Reshaping a nanobody against a CPXCG motif-containing protein

The starting design is a 120-residue nanobody that lays its CDR3 loop along an acidic strand of the target, a CPXCG motif-containing cysteine-rich protein from Gammaproteobacteria. All structures and outcomes here are computed, not measured.

Target sequence: MVFGTQLHNMLCPYCGEPIEILLDLSEAEQEFIEDCQVCCRPIQFSVSVDEVGEPQVRAISENDTW

Starting nanobody: EVQLVESGGGLVQAGGSLRLSCAASGFTDGIIRLDWYRQAPGKQRVVVASIAIDGEIIYSNSVKGRFTISRDNAKNTVYLQMNSLKPEDTAVYYCAALGRISERRRRRYWGQGTQVTVSS

Predicted complex (target, then binder):
Amino acid sequence: MVFGTQLHNMLCPYCGEPIEILLDLSEAEQEFIEDCQVCCRPIQFSVSVDEVGEPQVRAISENDTW
Amino acid sequence: EVQLVESGGGLVQAGGSLRLSCAASGFTDGIIRLDWYRQAPGKQRVVVASIAIDGEIIYSNSVKGRFTISRDNAKNTVYLQMNSLKPEDTAVYYCAALGRISERRRRRYWGQGTQVTVSS
Repeated sequence: MVFGTQLHNMLCPYCGEPIEILLDLSEAEQEFIEDCQVCCRPIQFSVSVDEVGEPQVRAISENDTW
Repeated sequence: EVQLVESGGGLVQAGGSLRLSCAASGFTDGIIRLDWYRQAPGKQRVVVASIAIDGEIIYSNSVKGRFTISRDNAKNTVYLQMNSLKPEDTAVYYCAALGRISERRRRRYWGQGTQVTVSS
């Protein structure tokens, strides 16, 4: 079994602090919610892998992340 | 395999009542919240009611006092009792579940929806 894991750095959409997320790129498309390690607010992530194998990561601060 | 199966939708006259059910299965790490959303024609999908594992309940302002969400923990089933229905309640109603997938991660899952039509 081969894991396509990758550490991805970005800024929290709520507090602006740098955060790290671990991406499992064995799935071409995935969505999940993870709390910011600094401000603890819920971030909704949407990850897809494009045709050339590059991850596309979106981070959303929406009211429906409850 | 995670599944959410809605039932109970249909056609009802204004002022009437319906009870929606959603059976949740396939969650290995637990369910954090169970929700009802609705999507009216040409509108965004919006939350209607939500119940957390700890018992916290939230309603949208448009349904407070008319709708009641409840949960049967033994069956992993959530219900939406809809009373005093209005034509503007017409929508496809979706069951949604917030499930834990790891220590720090959770994912929202959706049912296929059930149509509710309220005639005047």

Numbering is sequential along each chain, not by an antibody scheme. The nanobody's Arg104 and Arg105 form salt bridges with target Glu34, Arg106 with target Asp35, and Arg107 with target Glu27. At a second patch, nanobody Arg33, Val47 and Ile58 rest against target Trp66. Each variant changes the nanobody and is compared with the parent sequence, meaning the best design so far.

1. What do R104V, R106V and R108Y do to CDR3? Result: the variant scores far below the parent sequence and cannot be placed reliably on the target. Valine cannot reproduce the salt bridges of Arg104 and Arg106 to target Glu34 and Asp35. That is a likely cause, although tyrosine at the lightly engaged position 108 may contribute.

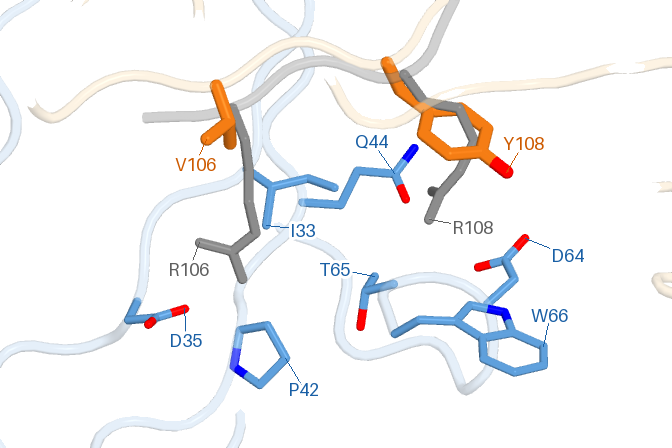
R106V and R108Y are overlaid on the parent pose near target Ile33, Asp35 and Trp66, with old side chains gray, new ones orange and target residues blue. Each close-up shows one of several predicted models, with close polar atoms joined by dashes; some don't hold up in repeat predictions, and the text doesn't count them.

2. How do R33I, R105Y and R106Q fare? Result: the variant scores about level, and the parent sequence stays. The nanobody adopts a different pose. Its position 33 moves from target Trp66 to Ile60, and Tyr105 only grazes target Ile33. Gln106 loses the salt bridge but hydrogen-bonds to the backbone of target Glu31, so new contacts may offset the lost charge pairs.

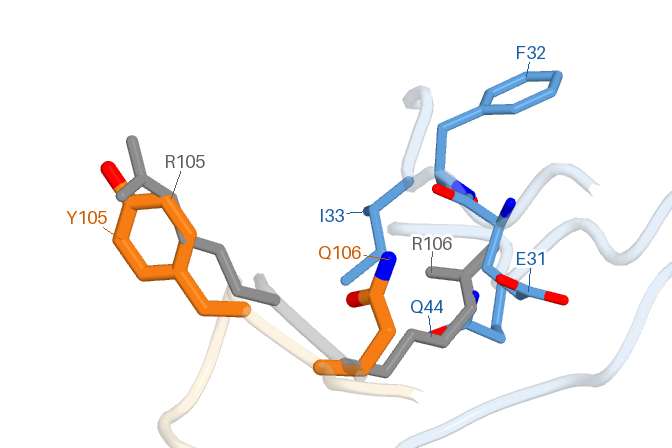
R106Q and R105Y appear near target Glu31, Phe32 and Ile33, with the parent overlaid on the new pose.

3. What about R33V, R104D and R105F? Result: this is a poorer predicted binder, with no dependable pose. Asp104 would put a negative charge beside target Glu34, Phe105 cannot form a salt bridge, and Val33 has less reach toward target Trp66. Any of these could be responsible.

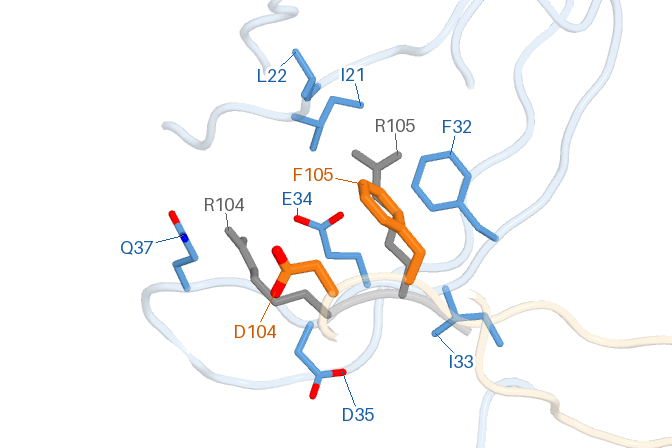
R105F and R104D are overlaid on the parent pose near target Leu22, Phe32 and Glu34.

4. What follows from E103P and R108I? Result: the modelled interface holds about steady, and neither change is kept. Arg108 only brushes the target, whereas Ile108 lies against target Glu31, Ile33 and Gln44 and pairs with the Glu31 backbone. Nanobody Trp110 also hydrogen-bonds to that glutamate, while position 103 makes no lasting contact. The contacts do not explain why these additions bring no gain.

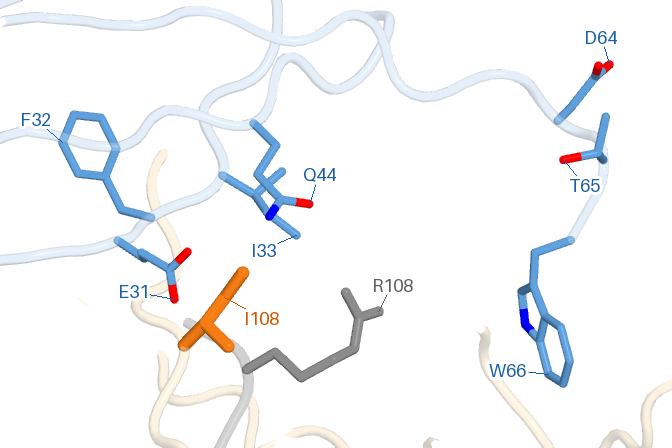
R108I is shown with target Glu31, Ile33 and Gln44.

5. And R108I paired with I53S? Result: the variant again scores roughly even and is not carried forward. Ile108 and Trp110 bond to target Glu31 as before, and Arg104 gains contact with target Asp35, but Ile58 loses target Trp66. Position 53 stays off the interface, and the gains and loss may cancel.

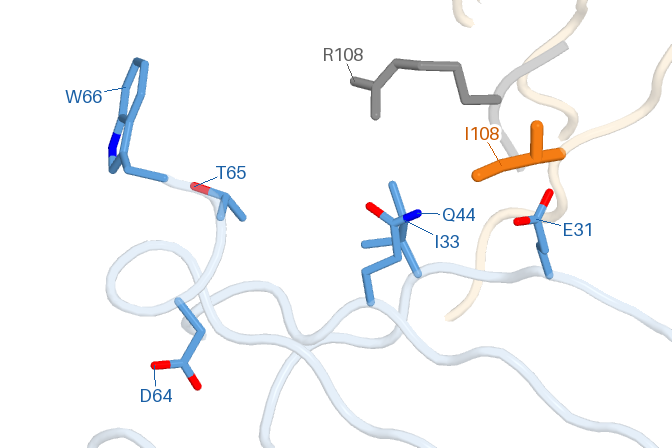
R108I is shown near target Glu31, Ile33 and Trp66.

6. What happens with R105K, R106W and R108K? Result: the modelled interface deteriorates sharply, leaving no trustworthy pose. Lys105 keeps the charge but lacks arginine's broad hydrogen-bonding group, which may be needed to reach both target Glu34 and the Leu22 backbone. Trp106 adds bulk and cannot balance the charge of target Asp35.

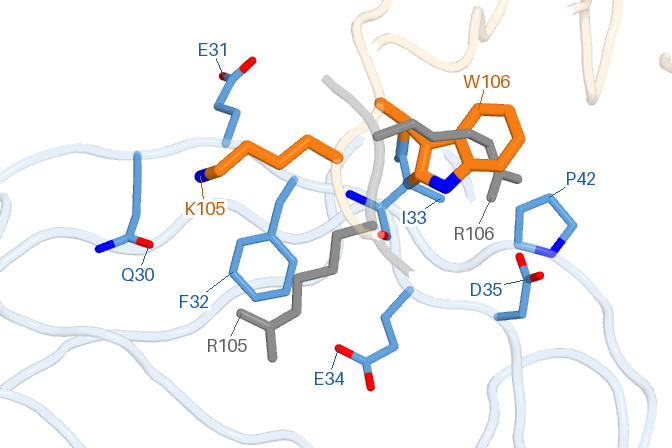
R105K and R106W are shown with target Phe32, Ile33, Glu34 and Asp35.

7. How do T28I, R33S and R108F compare? Result: the variant scores below the parent sequence, and its placement is uncertain. Serine probably gives up Arg33's contact with target Trp66, and a rigid ring may fit poorly where Arg108 skims the surface. The original Thr28 has no steady contact to lose.

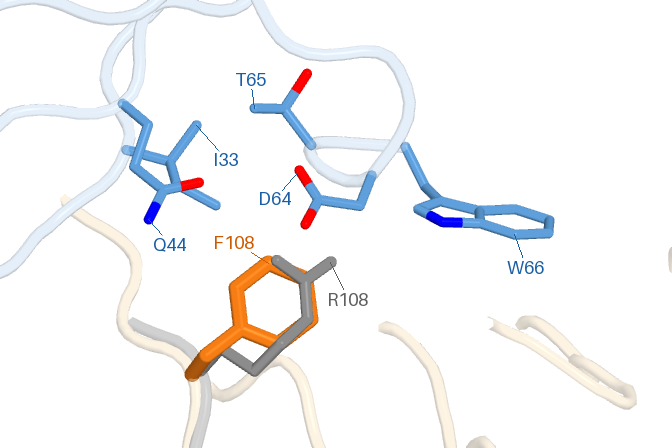
R108F is overlaid on the parent pose near target Ile33, Gln44 and Trp66.

8. What do I31L, L34M and I58R bring? Result: this is a better predicted binder, and it becomes the parent sequence. Arg58 lies against target Trp66 as isoleucine did, and its positive charge may suit the aromatic ring and acidic surroundings. Nanobody positions 31 and 34 remain out of steady contact but could influence loop shape. Elsewhere, Arg104 meets target Asp35, while Arg108 pairs backbones with target Glu31 and Trp110 leans on that residue. No single change can take the credit.

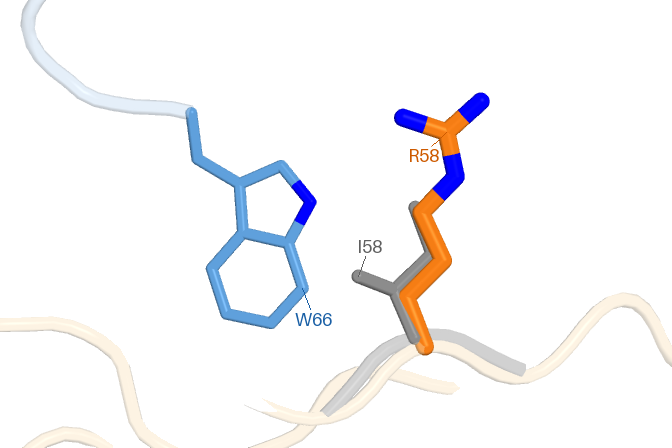
I58R appears beside target Trp66, with the previous parent overlaid on the new pose.

9. What is the effect of R105Y and R108F? Result: the variant is a far poorer predicted binder and finds no reliable pose. In the parent sequence, Arg105 and Arg108 form salt bridges with target Glu34 and Glu31, respectively. Neutral rings can make neither, which plausibly weakens this arrangement.

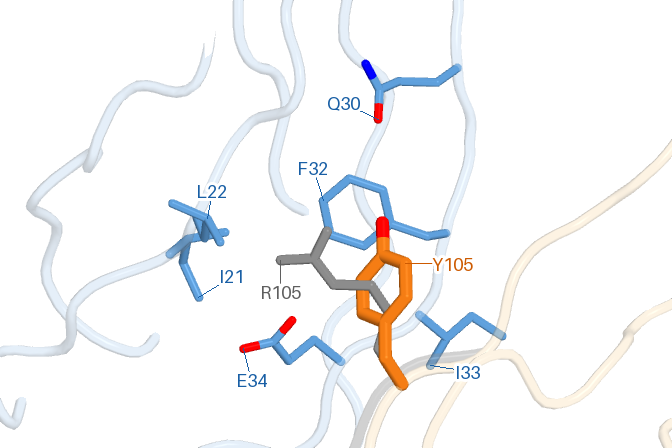
R105Y is overlaid on the parent pose near target Leu22, Phe32 and Glu34.

10. How does R108I fare alongside G30S? Result: the modelled interface improves, and both changes are kept. Ile108 retains the backbone bond to target Glu31 and trades the salt bridge for packing against target Glu31, Phe32, Ile33 and Gln44. Its branched, nonpolar side chain seems suited to this partly hydrophobic patch. Ser30 makes no steady contact, but Ser50 gains a hydrogen bond to target Trp66 and Arg104 touches target Gln37. Because earlier R108I variants only tied, the gain may depend on G30S or the new parent sequence.

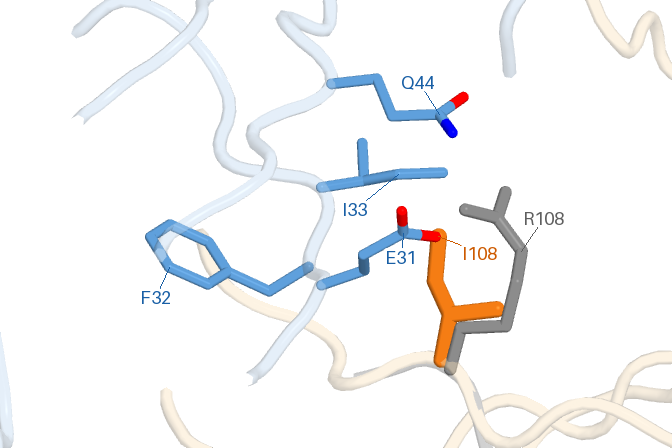
R108I is shown with target Glu31, Phe32, Ile33 and Gln44.

11. What comes of T28I and S102T? Result: the variant scores above the parent sequence and replaces it. Neither position touches the target consistently, before or after, so contacts do not explain the gain. An effect on loop conformation is one possibility.

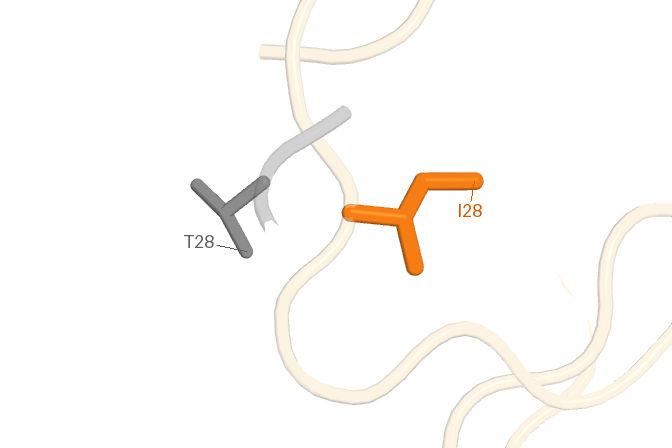
T28I is shown with the previous parent overlaid on the new pose and no target residue close enough to draw.

12. What do R106I and R107F do? Result: the modelled interface deteriorates greatly. Ile106 keeps the backbone pairing with target Ile33 but loses the salt bridge to Asp35 and the hydrogen bond to the Trp66 backbone. Phe107 touches target Gln30 instead of pairing with Glu27. Nanobody Ser50 and Arg104 also lose their bonds to target Trp66 and Asp35, suggesting that the replaced arginines help hold other contacts in place.

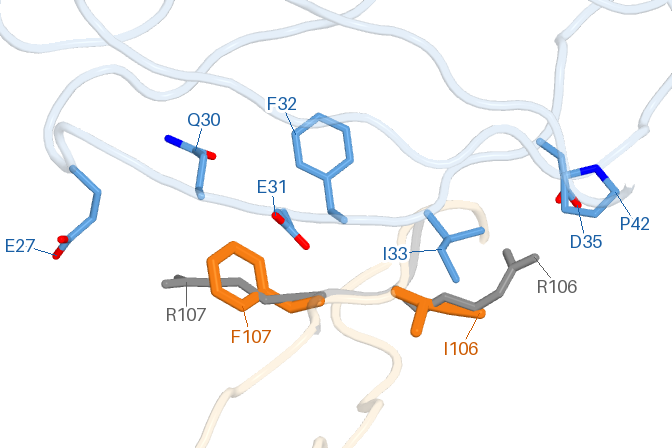
R106I and R107F are shown with target Glu27, Gln30, Ile33 and Asp35.

13. How about R58W with R104E? Result: the variant scores far below the parent sequence, with no convincing placement. Arg104 pairs backbones with target Asp35 and lies against Gln37. Glutamate there would probably be repelled by the acidic strand, while the bulky Trp58 may disturb the fit around target Trp66.

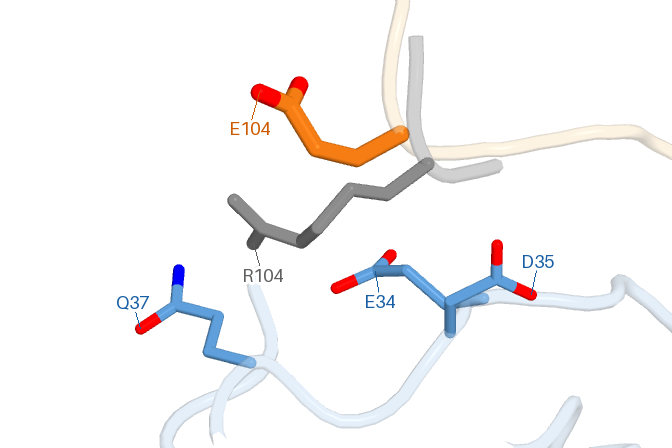
R104E is shown with target Glu34, Asp35 and Gln37.

14. Where do R33F and R105G lead? Result: this is a much poorer predicted binder, and its pose is unresolved. Glycine removes the side chain that lies across target Phe32 and pairs with Glu34, and it may loosen the loop. Arg33 now hydrogen-bonds to the backbone of target Trp66, which a phenylalanine side chain cannot do.

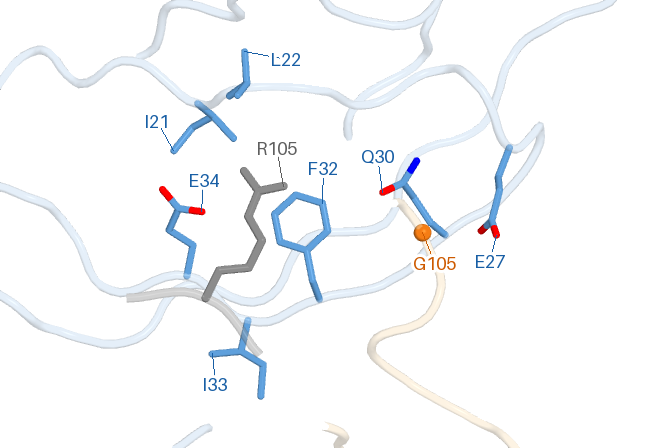
R105G is overlaid on the parent pose near target Leu22, Phe32 and Glu34.

15. What follows from R33F, S50D and R104S? Result: the modelled interface deteriorates severely, and no clear pose emerges. Arg33 and Ser50 both hydrogen-bond to target Trp66, so replacing them may disrupt that patch. Asp50 also brings negative charge toward an acidic target, and Ser104 offers less surface to target Asp35 and Gln37.

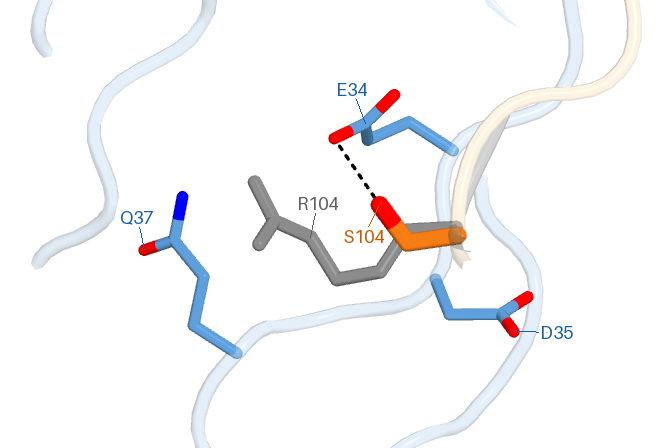
R104S is shown with target Glu34, Asp35 and Gln37.

16. How do R33N, R58Y and R105Y perform? Result: the variant scores far below the parent sequence and cannot be positioned with confidence. Both arginines against target Trp66 at positions 33 and 58 are gone, as is the partner for target Glu34. Lost charge attraction is a plausible cause, apparently without an alternative pose like that of variant 2 to compensate.

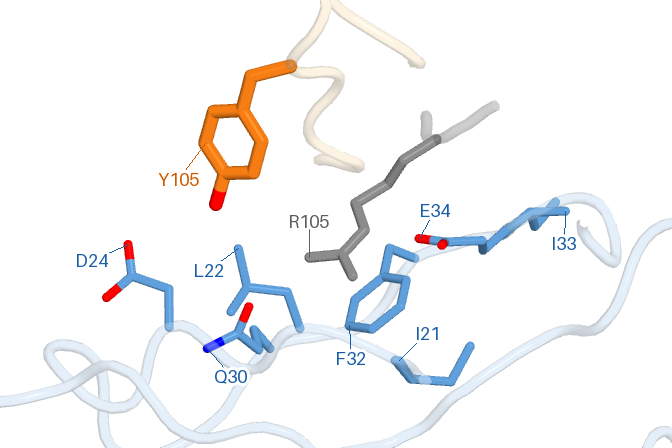
R105Y is overlaid on the parent pose near target Leu22, Asp24, Phe32 and Glu34.

The best design is variant 11, which carries T28I, G30S, I31L, L34M, I58R, S102T and R108I. It is a far better predicted binder than the starting design, and its interface is modelled with confidence.

Final nanobody: EVQLVESGGGLVQAGGSLRLSCAASGFIDSLIRMDWYRQAPGKQRVVVASIAIDGEIRYSNSVKGRFTISRDNAKNTVYLQMNSLKPEDTAVYYCAALGRITERRRRIYWGQGTQVTVSS

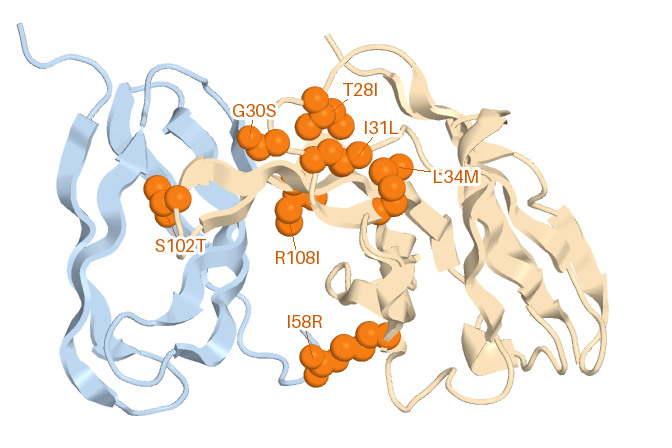
The final complex has the target in pale blue and the nanobody in pale orange, with side chains that differ from the start as orange spheres.

What does this target want from a binder? The predictions favor a positively charged CDR3 whose backbone at positions 104, 106 and 108 pairs with target Asp35, Ile33 and Glu31. They favor arginine throughout positions 104 to 107, with Arg105, Arg106 and Arg107 forming salt bridges to target Glu34, Asp35 and Glu27. Isoleucine fits position 108, supported by Trp110 against target Glu31, although its benefit appears to depend on context.

Around target Trp66, the favored nanobody supplies hydrogen bonds from Arg33 and Ser50 and packing from Val47, Arg58 and Ser60. Modest loop changes away from the contacts also accompany every gain.

The predictions argue against acidic residues at nanobody positions 50 and 104, aromatic rings at 108, and replacing the arginines at 33 or 104 to 107, which at best gives a tie in another pose. Because the changes were tested in groups, these cautions apply more firmly to the combinations than to any single residue.